# Shaping a nanobody against a Nitrospira HPt protein

The target is an HPt domain-containing protein from Nitrospira, possibly just one domain of it. The site is mostly helical, mixing hydrophobic side chains and glycines with polar and charged residues.

Target sequence: MMHHHAEPGSDKIPVRIDSSLEAIIPGFLANRQRDLTTIESCLKQGDLNTIRMLGHRMKGDGGGYGFDQISVIGDQLERAAMAHNLSALQDHLKGLKDFLARVEIVYIH

Starting nanobody: EVQLVESGGGLVQPGGSLRLSCAASGRTSSINISAWFRQAPGQEREFVAGISSATGSTLYADSVRGRFTNSRDNSKNTLYLQMNSLRAEDTAVYYCAALRRRRNYDTGRSSVEVYWGQGTLVTVSS

In silico complex, binder last:
């Protein structure tokens, strides 16, 4: 999906995932939820280096697990952290939170 | 083409340890995820552990978290699974898998190619 504009409280964000990944995806998404919590804490504490490292990891890993949008958000977080741009970090963190709350997996063959 | 060969399976007592290896050869540079799966008799193949080729980040099934460690030696193209505190329910054929994701930039669609090893048997029995 090219970046889809979705309204608050609206429909889920469908992500089409090859069924060969079905056994892996729940654990991958659970880890991203833990990352979200960690990044929220890091932003409050001013620990931008940890945010940069987690963003780099999401950027590298998202596509391999079938989530191109997670790679995009990871790149955004990494770049904003490197630039010490707190406003951008808050915006991208909100984007990650929204994506994880709304994503709906559609397994395809 | 990617070829995967597992080794290190065997018989071990409950509470014991075993280390599995998976040697990869062929066109390994495009692999996104290297993983271990297992299959007990009469059951579906289940995910055990994965590691990202890009970052080295690891992912574990809840049933093995804290007991198993997945690691990779990039210089040898070899994936390892260190299994500690083994239990009877860990008895299975363990498979190495390599996952390569392809994306068609014109359509935005993607697919995954999965390469499987032949498996190595782990039996946990007293």
């Amino acid at each position: 999906m090219m970046h889809h504009h979705a309204e608050p409280g609206s429909d889920k964000i469908p992500v089409r995932i090859d069924s060969s990944l079905e056994a892996i995806i729940p654990g991958f998404l659970a880890n991203r939820q833990r990352d979200l919590t960690t990044i929220e804490s890091c932003l409050k504490q001013g620990d931008l280096n940890t945010i940069r490292m987690l963003g780099h990891r999401m950027k590298g890993d998202g596509g391999g697990y079938g989530f191109d949008q997670i790679s995009v958000i990871g790149d955004q977080l990494e770049r904003a952290a490197m630039a010490h741009n707190l406003s951008a970090l808050q915006d991208h963190l909100k984007g990650l939170k929204d994506f994880l709350a709304r994503v709906e997996i559609v397994y395809i063959h | 083409e990617v070829q995967l060969v597992e080794s290190g399976g065997g018989l071990v007592q409950p509470g014991g340890s075993l280390r599995l290896s998976c040697a990869a050869s062929g066109r390994t540079s495009s692999i996104n995820i290297s993983a271990w799966f297992r299959q007990a008799p009469g059951q579906e193949r289940e995910f055990v552990a994965g590691i990202s080729s890009a970052t080295g980040s690891t992912l574990y099934a809840d049933s093995v978290r804290g007991r198993f460690t997945n690691s990779r030696d990039n210089s040898k193209n070899t994936l390892y699974l260190q299994m500690n505190s083994l239990r009877a329910e860990d008895t299975a054929v363990y498979y190495c898998a390599a996952l390569r994701r392809r994306r068609n930039y014109d359509t935005g669609r993607s697919s995954v190619e999965v390469y499987w090893g032949q498996g190595t048997l782990v039996t946990v029995s007293s």

All structures and outcomes are computed rather than measured, with each effect coming from a comparison of predicted interfaces. Each trial mutates the best design so far, called the parent sequence. Numbering runs sequentially along each chain, without an antibody scheme.

## Trial 1

What does S57Y do in CDR2, where the serine touches target R57 and hydrogen-bonds to target D61?

The predicted effect is negative. Tyrosine still lies against R57 but loses the hydrogen bond, which may be part of the cost.

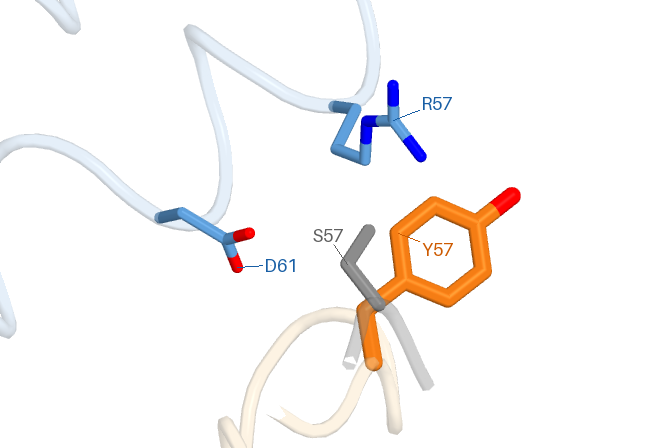
S57Y beside target R57 and D61, with the old side chain gray, the new one orange and target residues blue. The close-ups each come from a single predicted structure, whose polar contacts are dashed; the description keeps to bonds found in a majority of the models.

## Trial 2

Binder S52 in CDR2 hydrogen-bonds to target D61, and R103 in CDR3 forms a salt bridge with target D68. What follows from S52K with R103N?

The variant is far less likely to bind, by the model. No reliable pose emerges, so its contacts are unknown and neither mutation can be singled out.

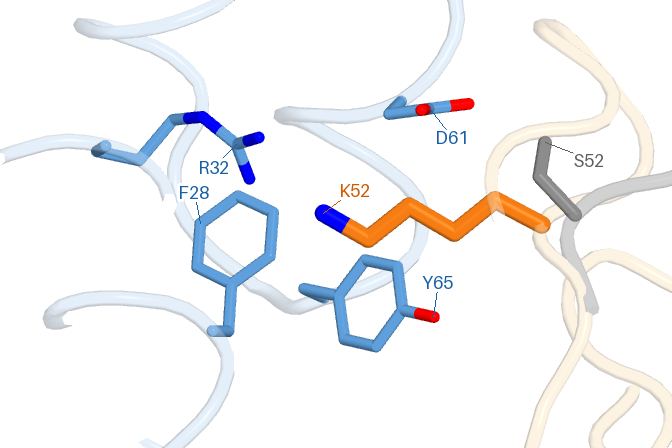
S52K overlaid on the parent's pose, near target F28, R32, D61 and Y65.

## Trial 3

How does I33V fare, shortening a CDR1 side chain that rests on target Y65?

It is predicted to be deleterious. Valine touches target G64 and Y65, but binder V112 loses its hold on target D18, suggesting that the smaller residue changes how the nanobody sits.

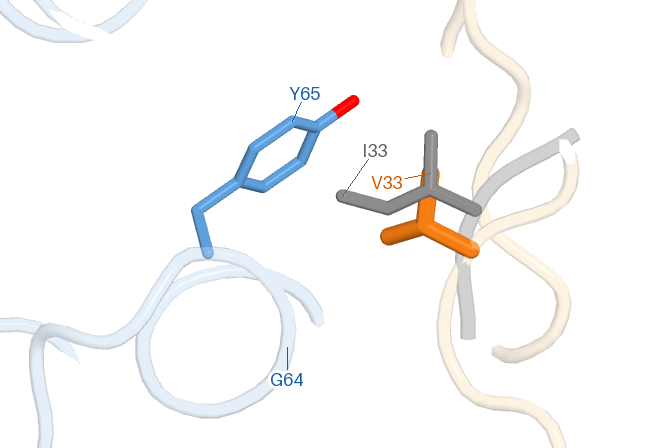
I33V with target G64 and Y65.

## Trial 4

Binder N32 in CDR1 touches target G64, while T58 in CDR2 only grazes target N31. What do N32F and T58V do together?

The predicted effect is positive, and both join the parent sequence. F32 reaches target L21 as well as G64, while V58 stays marginal. Binder R101 shifts its hydrogen bond from the backbone of target G63 to G64 and loses its salt bridge with D68. Added hydrophobic contact may explain the gain, though this trial cannot separate the mutations.

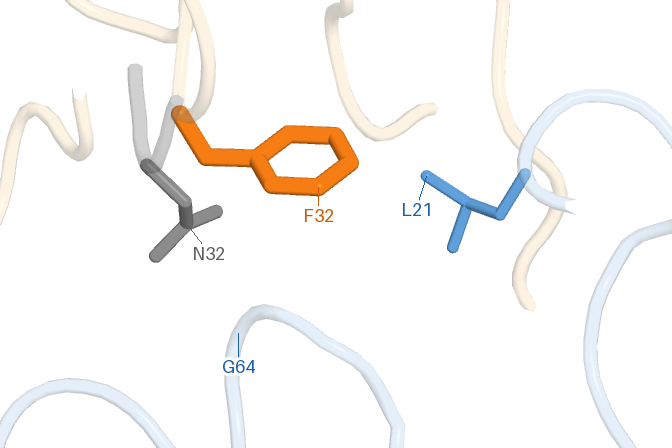
N32F with target L21 and G64.

## Trial 5

In CDR3, V112 touches target D18 and S20, and its backbone hydrogen-bonds to D18. What does V112T change?

The design is less likely to bind, by the model. Threonine keeps the backbone bond and the S20 contact but no longer packs against D18. The shapes are similar, so added polarity is the probable cost.

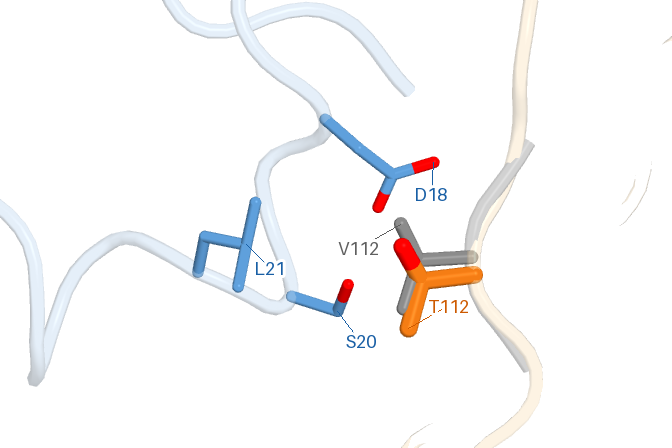
V112T with target D18, S20 and L21.

## Trial 6

What happens with L59F, at a CDR2 leucine lying across target I24, G27 and F28?

It is predicted to be strongly deleterious. The ring leaves those residues for target N31 and Y65, and binder L99 loses target L21. Phenylalanine probably fits this hydrophobic patch poorly, despite some new contacts elsewhere.

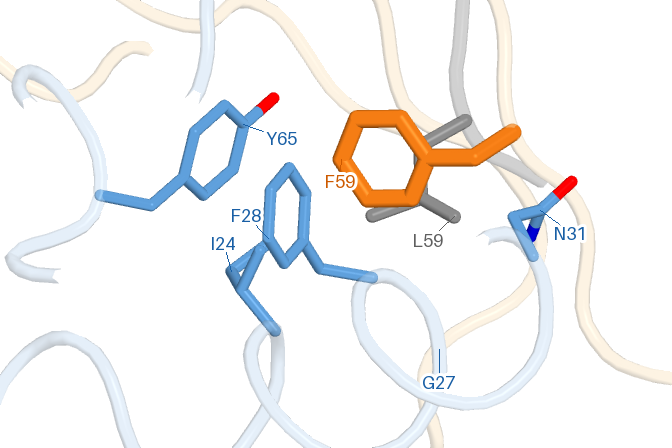
L59F with target I24, G27, F28, N31 and Y65.

## Trial 7

How does V112K fare, placing a long, charged side chain where valine meets target D18 and S20?

The predicted effect is strongly negative. Lysine touches target L21, makes no salt bridge with D18 and loses the backbone bond. Binder F32 also loses L21, so the lysine may be displacing useful packing.

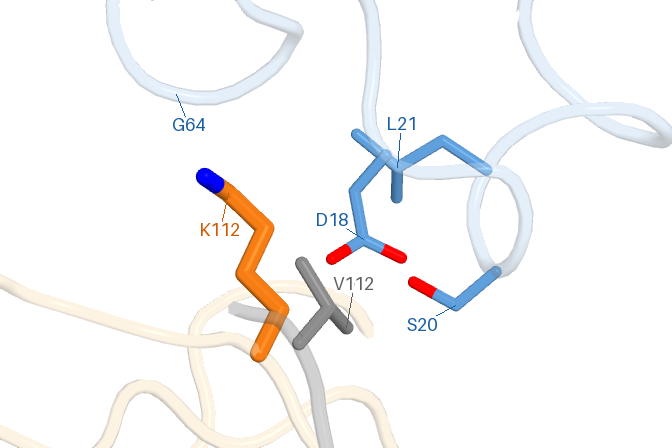
V112K with target D18, S20, L21 and G64.

## Trial 8

Binder F32 touches target L21 and G64, and I33 touches target Y65. What comes of combining F32N and I33V?

The pair is much less likely to bind, by the model. N32 keeps only G64, V33 touches G64 and Y65, and the pose shifts. Binder V112 again parts from target D18. Hydrophobic bulk in CDR1 seems to help seat the nanobody.

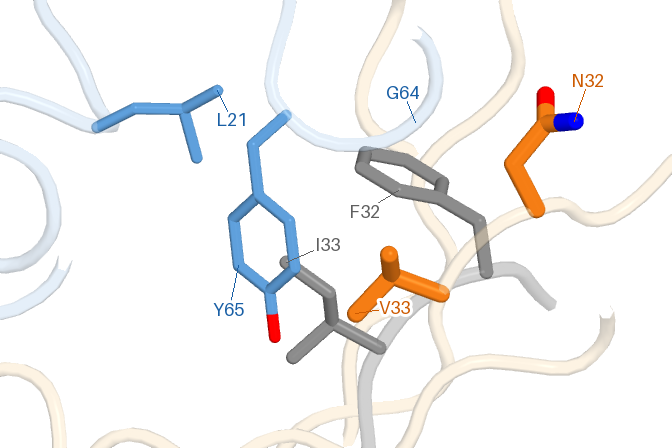
F32N and I33V with target L21, G64 and Y65.

## Trial 9

What about F32Y with A54Q, where the ring rests on target L21 and G64 and the CDR2 alanine skims target G60 and D61?

Together they are predicted to be highly deleterious. Y32 retains only G64, Q54 hardly reaches G60, and binder L99 loses target L21. Uncovering L21 is a plausible cause, but either mutation could be responsible.

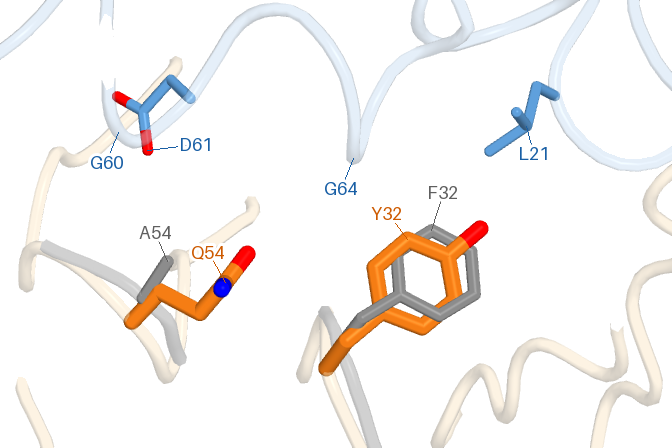
F32Y and A54Q with target L21, G60, D61 and G64.

## Trial 10

What does S57D do, putting a negative charge where serine touches target R57 and bonds to target D61?

It is predicted to be beneficial and enters the parent sequence. Aspartate forms salt bridges with target R32 and R57 and a hydrogen bond to target N31, which also bonds to the backbone of binder V58. Pairing with two arginines apparently outweighs repulsion from nearby D61.

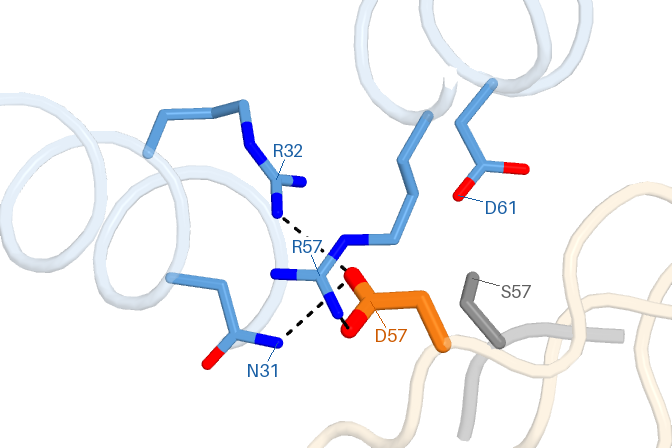
S57D with target N31, R32, R57 and D61.

## Trial 11

Binder D57 now engages target N31, R32 and R57. How does D57Q, a longer and neutral replacement, compare?

The predicted effect is negative. Glutamine hydrogen-bonds to target D61 and the backbone of R57, which seems not to repay the lost salt bridges and bonds to N31.

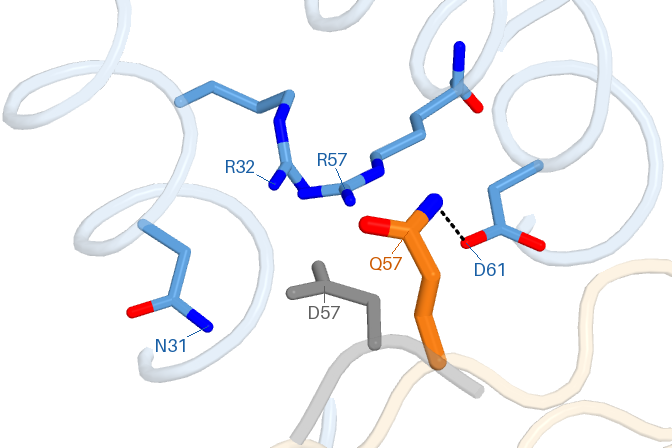
D57Q with target N31, R32, R57 and D61.

## Trial 12

Binder L59 covers target G27, F28 and Y65, while L99 in CDR3 covers target L21 and I24. What follows from L59R with L99F?

This variant is far less likely to bind, by the model. F99 keeps the same partners. R59 leaves its patch, touches target N31 and pairs with target D61, but sits near the positive target R32. Lost packing and repulsion make L59R the likelier cause, although it is not tested alone.

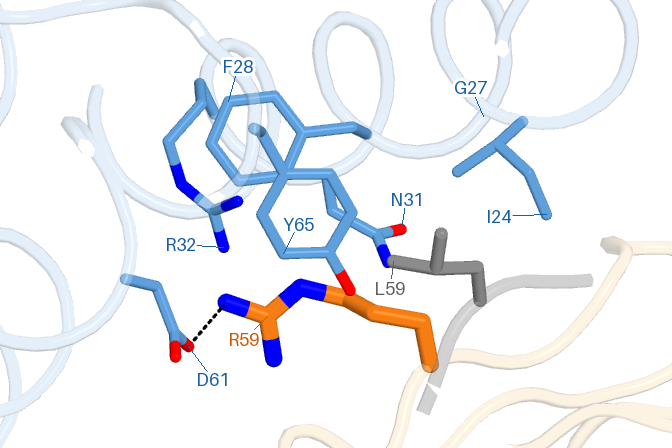
L59R amid target residues including F28, N31, R32, D61 and Y65.

## Trial 13

What does D57N do, keeping the size but removing the charge that pairs with target R32 and R57?

It is predicted to be deleterious. Asparagine touches R57 and bonds to target D61, but both salt bridges and its bond to target N31 disappear. So close a substitution suggests that the charge itself matters.

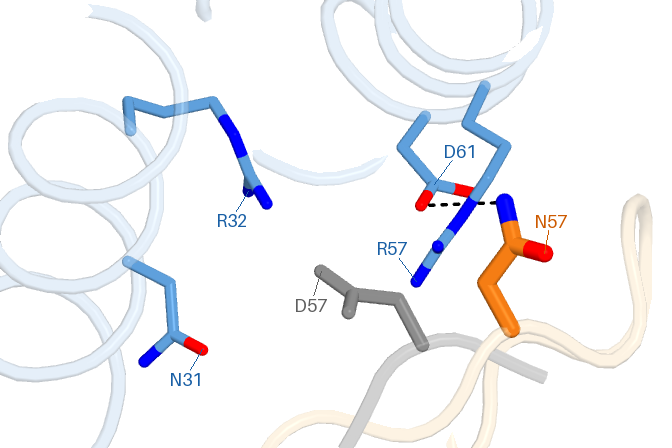
D57N with target N31, R32, R57 and D61.

## Trial 14

How do D57S and R109E fare, replacing the partner of target R32 and R57 and a CDR3 residue with no stable target contact?

The predicted effect is negative. Serine bonds to target D61, and E109 finds no steady partner. The missing salt bridges are the simplest explanation, though R109E may contribute.

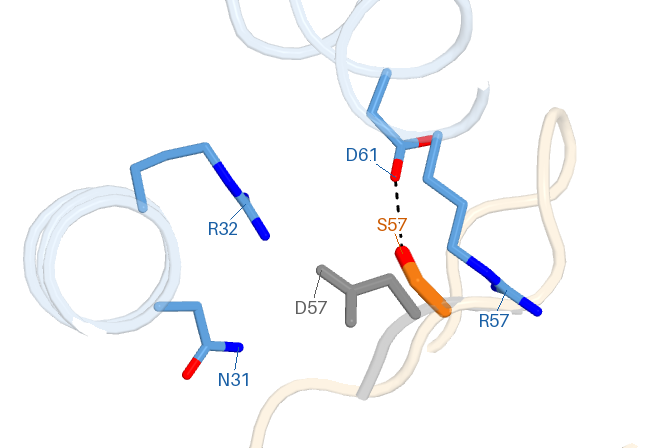
D57S with target N31, R32, R57 and D61.

## Trial 15

What if D57S, at the same salt-bridging position, comes with N104S, at a CDR3 position lacking any consistent target contact?

The design is less likely to bind, by the model. S57 touches target R57 and bonds to target D61, while S104 stays unengaged. A similar loss with a different companion mutation points toward D57S.

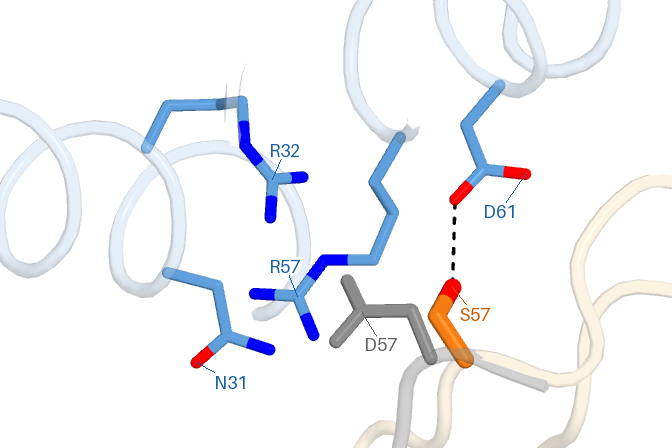
D57S beside target N31, R32, R57 and D61.

## Trial 16

Binder V58 hydrogen-bonds through its backbone to target N31. What does the reversion V58T do?

It is predicted to be neutral, and the parent sequence keeps valine. Threonine makes the same bond, which needs no particular side chain. This suggests that N32F supplies the gain in trial 4.

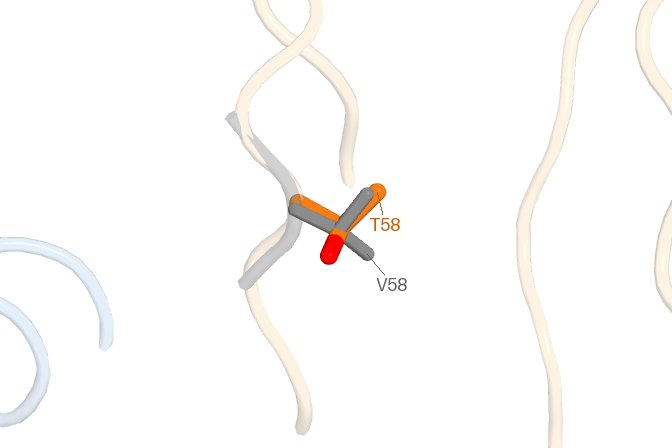
V58T, with no target residue near enough to be drawn.

## Which design comes out ahead?

The best design carries N32F, T58V and S57D. By the model, it is far more likely to bind than the starting nanobody, and its interface is confidently predicted.

Final sequence: EVQLVESGGGLVQPGGSLRLSCAASGRTSSIFISAWFRQAPGQEREFVAGISSATGDVLYADSVRGRFTNSRDNSKNTLYLQMNSLRAEDTAVYYCAALRRRRNYDTGRSSVEVYWGQGTLVTVSS

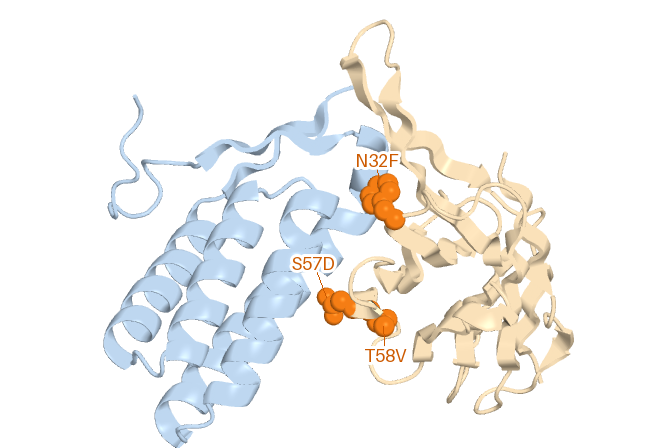
The final complex, with the target pale blue, the binder pale orange and side chains that differ from the start as orange spheres.

## What does this target want from a binder?

The predictions favor well-fitted hydrophobic cover over target L21, I24, F28 and Y65. Binder F32, I33 and L59 provide it, together with L99 and the framework residues F37 and F47. Valine suits position 112, where the backbone bonds to target D18 and S20.

On the polar side, they favor aspartate at binder position 57, pairing with target R32 and R57. The small hydroxyl residues S52 and T55 bond to target D61, though neither is varied alone. Position 58 accepts valine or threonine.

The predictions argue against removing the charge at binder position 57, shortening I33, or placing threonine or lysine at 112. They also disfavor phenylalanine at 59 and, on the weaker evidence of paired mutations, arginine at 59, lysine at 52 and more polar residues at 32.